Mutating a helical minibinder against a GntR C-terminal domain

Target, a GntR C-terminal domain-containing protein from Corynebacterium: MEEADLIEFSRNRGFQIVETKLSDVAQTFDMRLALEPRIAARAAKFRTPAQIEQMREILQAMQTHAQAGDEAVFFSWDKRLHDVILEAGGSTRAQDTLARLRMHTRILTHSTVRSERSLTEVNAQHLHIVEAIADGDAAALANAALLDARVEEIWEAHTGEF

Starting binder, 94 residues: SDELYREFKRLQRDDFDSFDDYLDYADEELGYTDEEYIDLAYQFMKTVLGFSEDFLRQFRDMPEEEAYAVARTFLALAFVYFRENSPIGDFLLN

Folding the sequences together gives this model.
Amino acid sequence: MEEADLIEFSRNRGFQIVETKLSDVAQTFDMRLALEPRIAARAAKFRTPAQIEQMREILQAMQTHAQAGDEAVFFSWDKRLHDVILEAGGSTRAQDTLARLRMHTRILTHSTVRSERSLTEVNAQHLHIVEAIADGDAAALANAALLDARVEEIWEAHTGEF
Amino acid sequence: SDELYREFKRLQRDDFDSFDDYLDYADEELGYTDEEYIDLAYQFMKTVLGFSEDFLRQFRDMPEEEAYAVARTFLALAFVYFRENSPIGDFLLN
Repeated sequence: MEEADLIEFSRNRGFQIVETKLSDVAQTFDMRLALEPRIAARAAKFRTPAQIEQMREILQAMQTHAQAGDEAVFFSWDKRLHDVILEAGGSTRAQDTLARLRMHTRILTHSTVRSERSLTEVNAQHLHIVEAIADGDAAALANAALLDARVEEIWEAHTGEF
Repeated sequence: SDELYREFKRLQRDDFDSFDDYLDYADEELGYTDEEYIDLAYQFMKTVLGFSEDFLRQFRDMPEEEAYAVARTFLALAFVYFRENSPIGDFLLN
């Protein structure tokens, strides 16, 4: 969807470029914070050995394409990795929605890059989540979900008096 | 400013069990106002996250209430990513 969708969207509209709004990116991260940590924590509890093997096979494929610089194929495997995690967490209905949200927030990583973050660095970061799931460390994954809920409560207390 | 480095180090320390504990400390001990949270978030987006000038301009031009909502989001992400040094932070950024 994401960088390619933004460019293709513009071409489909006769060269009008749709600028990404910071507020939209922030709201996208709000939605991801509400859903992904909880689902990942469930995956750590309920994943099967076959799902762990599948995640590791996907990581190996991603490493190969990262080293080759094949970005489009790398991110298609990235989607597969996330989808297996969401399935292991019992939330296959969320797969397409969260894929769209991830693509929107990928702009954040591009806008932070004055120095390049390589595909191999991106893939190394995925190892951390897969190992936490394989180890069954649901608590490490759930803390972000609890934190987001507490931040929302604090936000409402400061601004919700309207 | 030096305040950004101090705040980054607070986010990374294990003295705070949760973001809630950090916010209580910041509010009670440091006396941060909404405007100060917004300024901290701006510095965070600019120097730590490296946001484009287009994004920084959008943030500067926002009404204060909207800017605080955006600031809250990115400060929570920073706490998750840097404080926990956790796999979920890596997952959320990718």

The site was mostly helical. At one end, the target's L22 lay against binder residues M45, F51, F55, Q58, F59, M62, V70 and F74. In the middle, the binder's fifth helix crossed the target's A26, F29, D30 and L33. At the other end, the binder's sixth helix set F91 against the target's E36, H82, I85 and I129, with L92 beside it.

Every structure here was computed, and every effect on binding reflects how a model judged the interface, not a measurement. All mutations were in the binder, each set made on the running best.

Round 1, P87A+L92Y, was predicted to be damaging. P87 had rested on the target's H128 and I129, and L92 on its R32, L33 and E36. The model could not place the variant reliably, so there were no new contacts to read. Losing proline's rigidity or crowding the leucine's space could each have contributed.

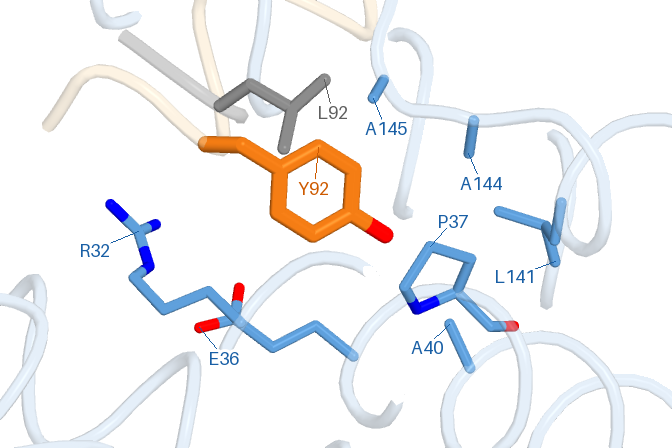
L92Y near the target's R32, E36 and P37, with the old side chain gray, the new one orange and target residues blue. Here and below, any dashes link polar atoms that lie close in one sampled model; the text counts only contacts that most of the models share.

In round 2, L49A+F91M made the binder much less likely to bind, by the model, and left its position uncertain. Methionine is greasy but flexible, and may have replaced the F91 ring poorly against the target's H82, I85 and I129. L49 had no steady target contact, but could have supported the binder's own fold.

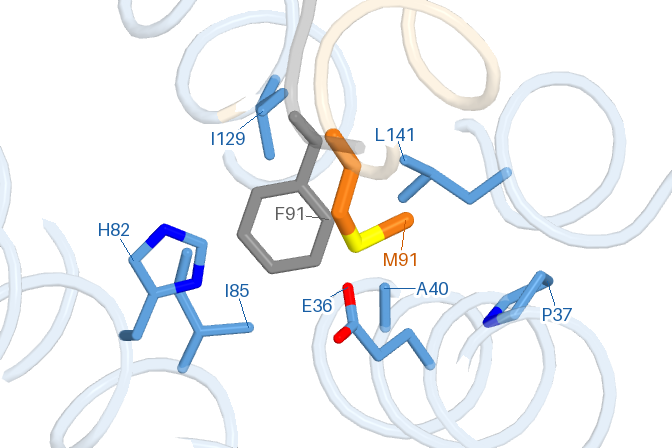
F91M among the target's E36, H82, I85 and I129.

R72Q+T73D, in round 3, was predicted to be severely damaging. R72 had no consistent partner on the target, whereas T73 had packed on the target's A26 and hydrogen-bonded to its D30. No dependable complex emerged, but an aspartate there would plausibly repel D30, especially with a neighboring positive charge removed.

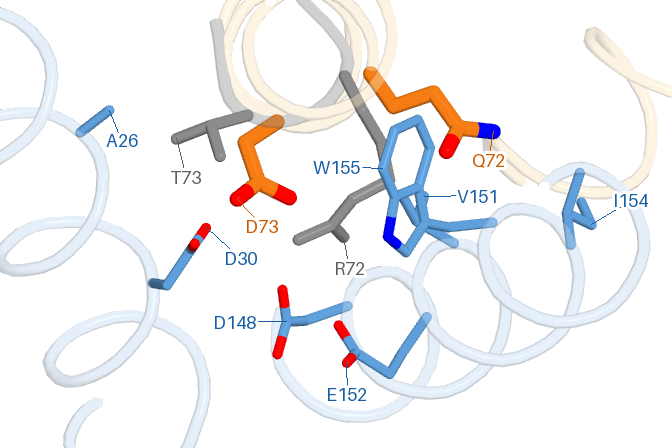
T73D and R72Q laid onto the earlier design's pose, near the target's A26, D30 and D148.

Round 4 combined F19Y+L49Q+L92S, and the model rated binding far less likely. Of the three original residues, only L92 had steadily touched the target, and serine would offer little to pack against the target's L33. With no trustworthy placement, that remained an inference, and the other two changes may also have mattered.

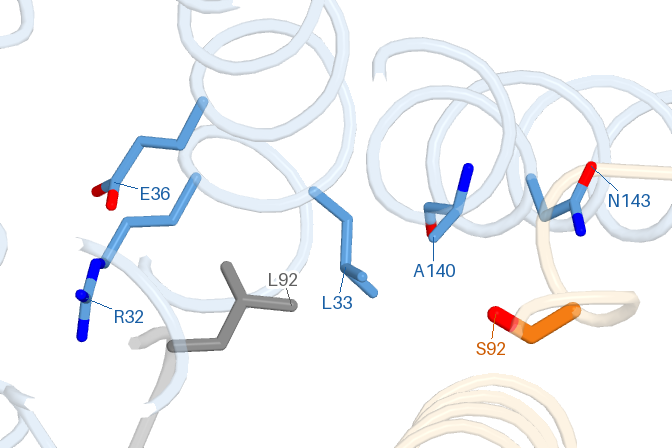
L92S laid onto the earlier design's pose, beside the target's R32, L33 and E36.

For F19Y+F74N+D90Y, in round 5, the prediction was heavy damage. F74 had covered the target's L22, A26 and F29, a nonpolar patch that a small amide would suit poorly, while D90 had leaned on the target's Q125. The variant found no convincing position, and the three effects could not be separated.

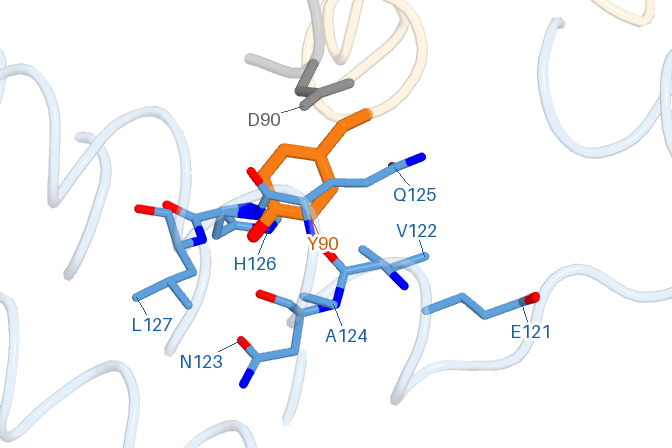
D90Y laid onto the earlier design's pose, near the target's Q125 and H126.

Round 6, E65Q+E66Q+D90S, left the binder less likely to bind, by the model. Positions 65 and 66 had little or no target contact before or after. S90 kept the packing on the target's Q125 and added a hydrogen bond to it, while the binder shifted and picked up the target's T112. These contacts did not explain the decline.

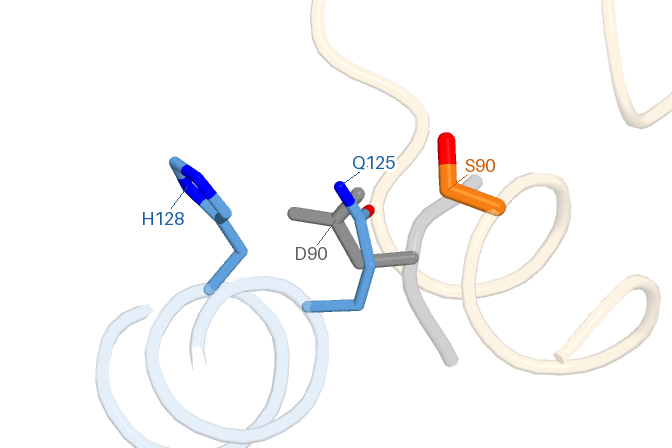
D90S beside the target's Q125 and H128.

In round 7, T47E+D90Y was predicted to be advantageous, and it became the running best. E47 only grazed the target's E116. Y90 packed on the target's Q125 as aspartate had, presumably with a broader surface. Elsewhere, binder T73 gained a hydrogen bond to the target's R150 and binder V80 met its L146, although binder F55 left its L22 and binder D20 approached the like-charged D148. Neither mutation could claim the gain alone, but D90Y was evidently acceptable in different company from that of round 5.

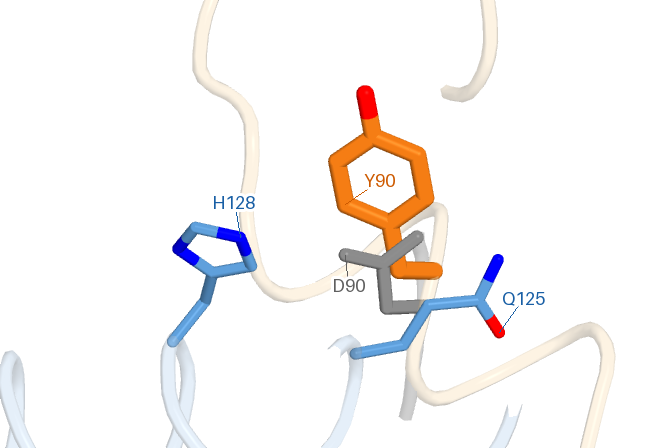
D90Y beside the target's Q125 and H128.

F19Y+Y81F+L92D followed in round 8 and was predicted to do serious damage. The binder moved. In the running best, F19 had made a backbone hydrogen bond to the target's A145, which Y19 lacked, while F81 newly touched the target's L147. D92 kept the backbone bond to the target's R32 and hydrogen-bonded to its H126, but lost the leucine's packing and sat near its D78. Exchanging nonpolar contact for charge repulsion was a likely cost.

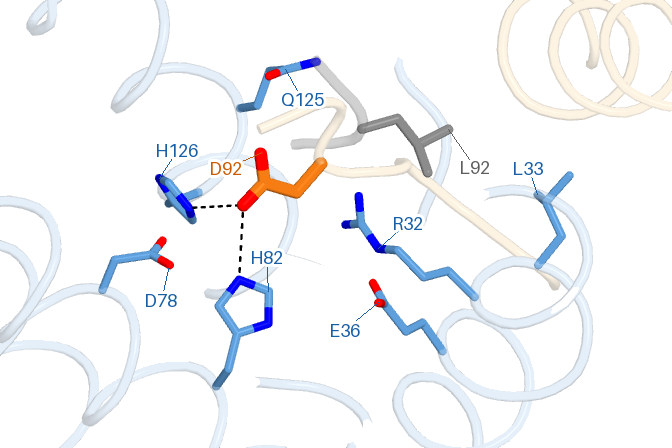
L92D among the target's R32, L33, D78 and H126.

By the model, round 9's F74Y+Y90R+L92F was much less likely to bind, and it could not be docked with confidence. All three positions had been packing on the target. A hydroxyl against the target's nonpolar L22, A26 and F29, a charge in place of the ring on its Q125, or extra bulk against its L33 could each have been responsible.

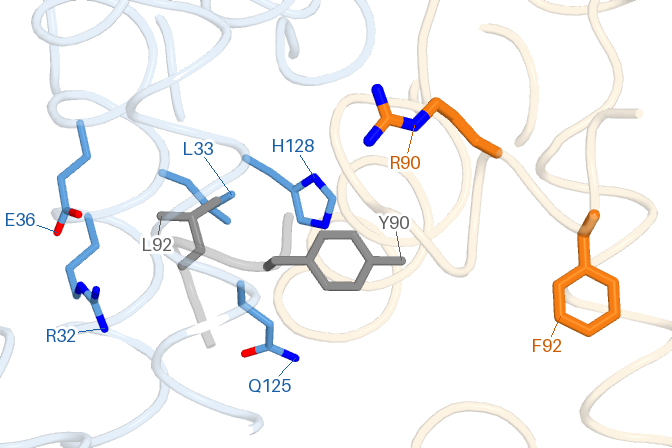
L92F and Y90R laid onto the earlier design's pose, near the target's R32, L33, Q125 and H128.

Round 10 brought F55L+A76R+L93I, which was more likely to bind, by the model, and was carried forward. L55 gave up the target's T20 and V25, kept L108 and reached L22. A76 had scarcely reached the target, but R76 formed salt bridges to its D30 and D148 and packed on its L33. I93 settled against the target's R117, which leucine had only brushed. Binder T73 and S86 each lost a hydrogen bond. A positive charge between acidic residues was the most appealing explanation, though it was never tested alone.

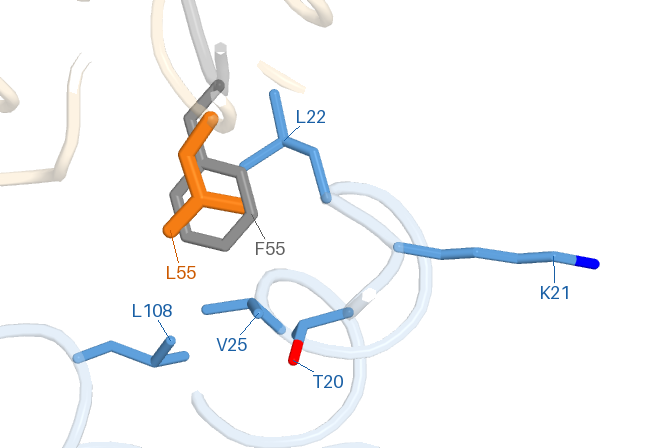
F55L near the target's T20, L22, V25 and L108.

F59L+V70K, in round 11, was predicted to be tolerated, with no clear gain, and was not kept. L59 still packed on the target's L22. K70 exchanged L22 for the neighboring S23, while binder M45 came onto L22. With so many side chains around that leucine, one could apparently make up for another.

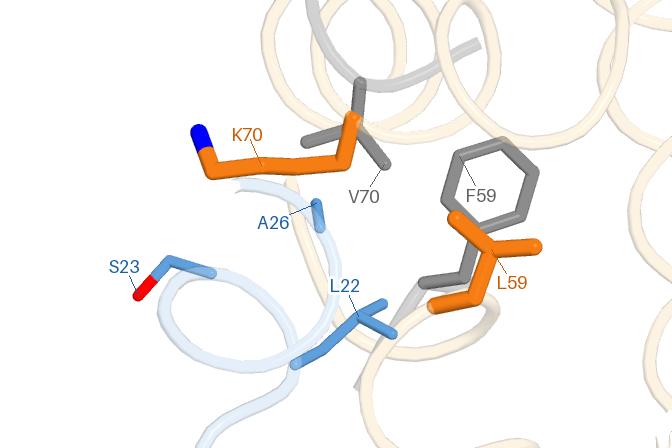
V70K and F59L around the target's L22, S23 and A26.

Round 12, L49N+F59M+Y81G, was far less likely to bind, by the model. M59 held on to the target's L22, but N49 lost a light touch on the target's T109 and V113, and G81 lost one on its Q125. The binder shifted, and its R76 no longer paired with the target's D148. Such small direct losses suggested a structural cause, since asparagine and especially glycine favor helices less than the residues they replaced.

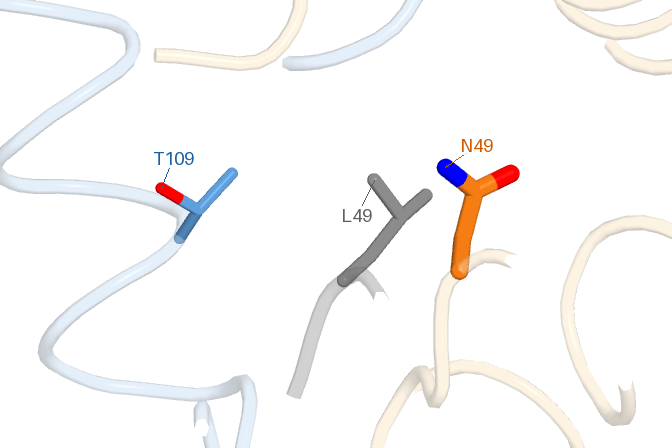
L49N near the target's T109.

In round 13, L49H+I93E was predicted to be strongly damaging, and the complex was too uncertain to interpret. I93 had packed on the target's R117, so glutamate might have been expected to form a salt bridge, but no benefit appeared. Every replacement of L49 so far had accompanied a large decline, hinting at a role beyond its faint target contacts.

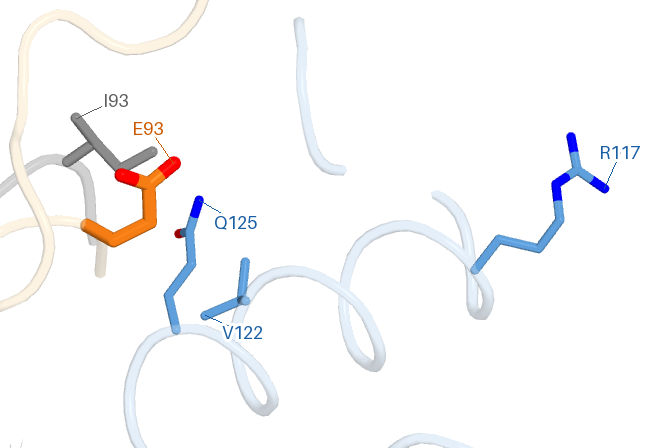
I93E near the target's R117, V122 and Q125.

The model found round 14's N85G+L92I more likely to bind, making it the running best. G85 just reached the target's A140, and glycine may have eased the loop leading into the sixth helix. I92 retained the target's R32, L33 and P37, and traded E36 for F29. Nearby, binder Y81 gained a hydrogen bond to the target's Q125, P87 met its L141 and I88 its N143, although binder F91 lost its backbone bond to R32. Unlike earlier replacements at 92, isoleucine preserved leucine's size and aliphatic character, which may be why it fitted.

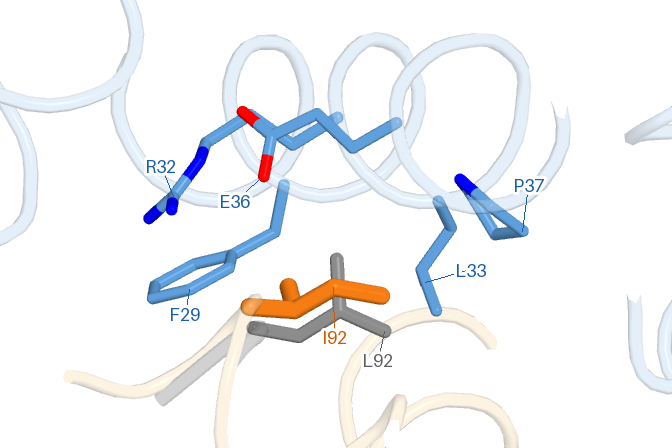
L92I among the target's F29, R32, L33 and P37.

With S52P+V80L, in round 15, predicted binding was essentially unchanged, so the running best stayed. P52 packed on the target's L108 and R114, where serine had only skimmed R114. L80 lost valine's packing on the target's L146 and hardly reached its L33. Gain and loss may have canceled.

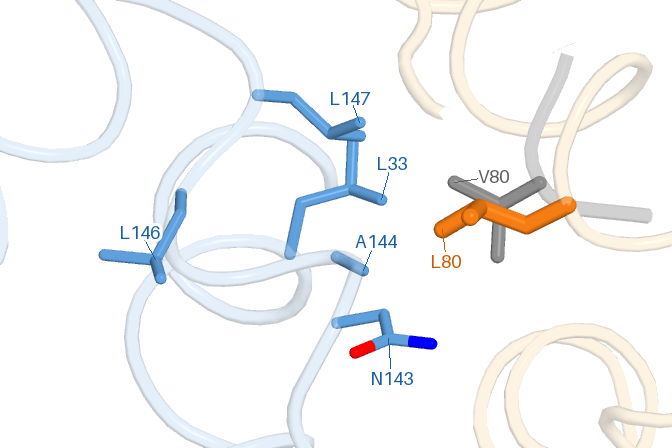
V80L near the target's L33 and L146.

Round 16, F74M+I93Q, made binding much less likely, by the model. M74 kept only the target's A26, losing L22 and F29. Q93 lacked the backbone hydrogen bond that I93 by then made to the target's H110, and the binder slid, losing contacts with the target's A145, T109 and L146. A flexible chain probably could not cover what the ring had, though glutamine may have shared the blame.

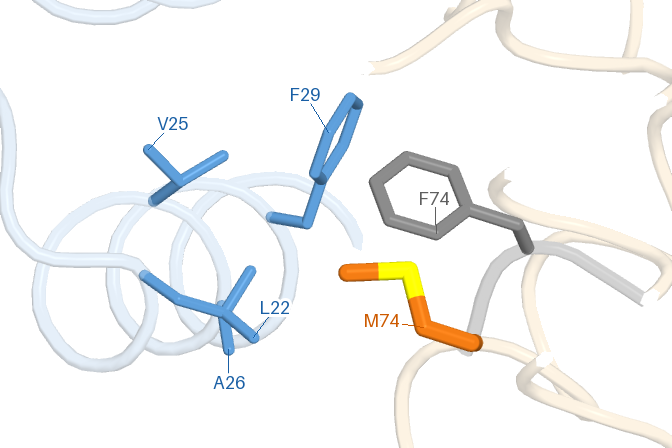
F74M against the target's L22, V25, A26 and F29.

D54N+F79W, in round 17, was predicted to be tolerated but no better, and was left behind. N54 packed on the target's E19, where aspartate had only grazed its T20. W79 extended phenylalanine's contact with the target's A145 to L146. The added surface brought no evident reward.

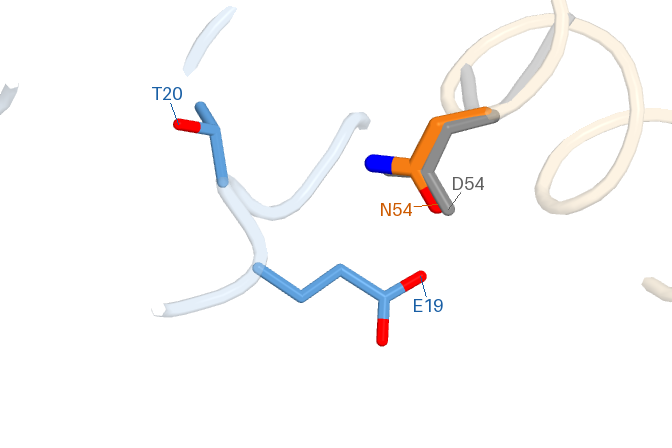
D54N near the target's E19 and T20.

The overall best was the round 14 design, carrying T47E+F55L+A76R+N85G+Y90's parent change D90Y+L92I+L93I. By the model, it was far more likely to bind than the start, and its interface was confidently predicted.

Final binder: SDELYREFKRLQRDDFDSFDDYLDYADEELGYTDEEYIDLAYQFMKEVLGFSEDLLRQFRDMPEEEAYAVARTFLRLAFVYFREGSPIGYFIIN

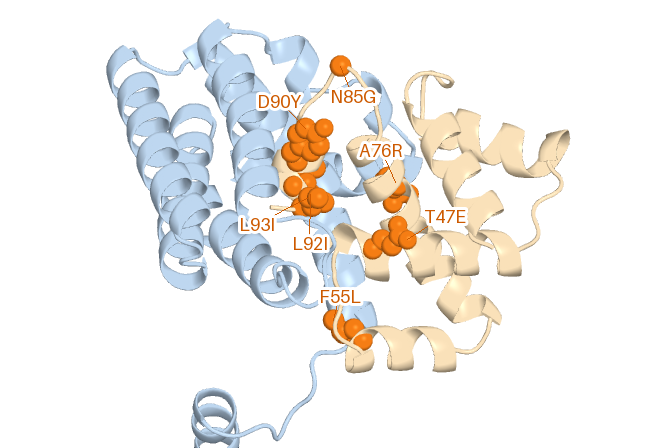
The final complex, with the target pale blue, the binder pale orange and side chains that differ from the start shown as orange spheres.

Taken together, the predictions favored nonpolar packing at both ends of this site with complementary charge between, though mutations always came in groups. The target's L22 wanted a hydrophobic collar from binder positions 51, 55, 59, 62, 70 and 74, with some latitude at 55, 59 and 70. Phenylalanine was favored at 74, since asparagine, tyrosine and methionine all accompanied large losses. The target's acidic D30 and D148 suited arginine at binder position 76, with threonine rather than aspartate at 73.

At the binder's C-terminal end, the predictions favored phenylalanine at 91 against the target's H82, I85 and I129, tyrosine at 90 over its Q125, and proline retained at 87. Positions 92 and 93 suited isoleucine or leucine. The changes to avoid were aromatic, polar or acidic residues at 92, glutamate or glutamine at 93, and replacing the binder's F19, L49 or Y81, whose modest-looking contacts may have understated their importance.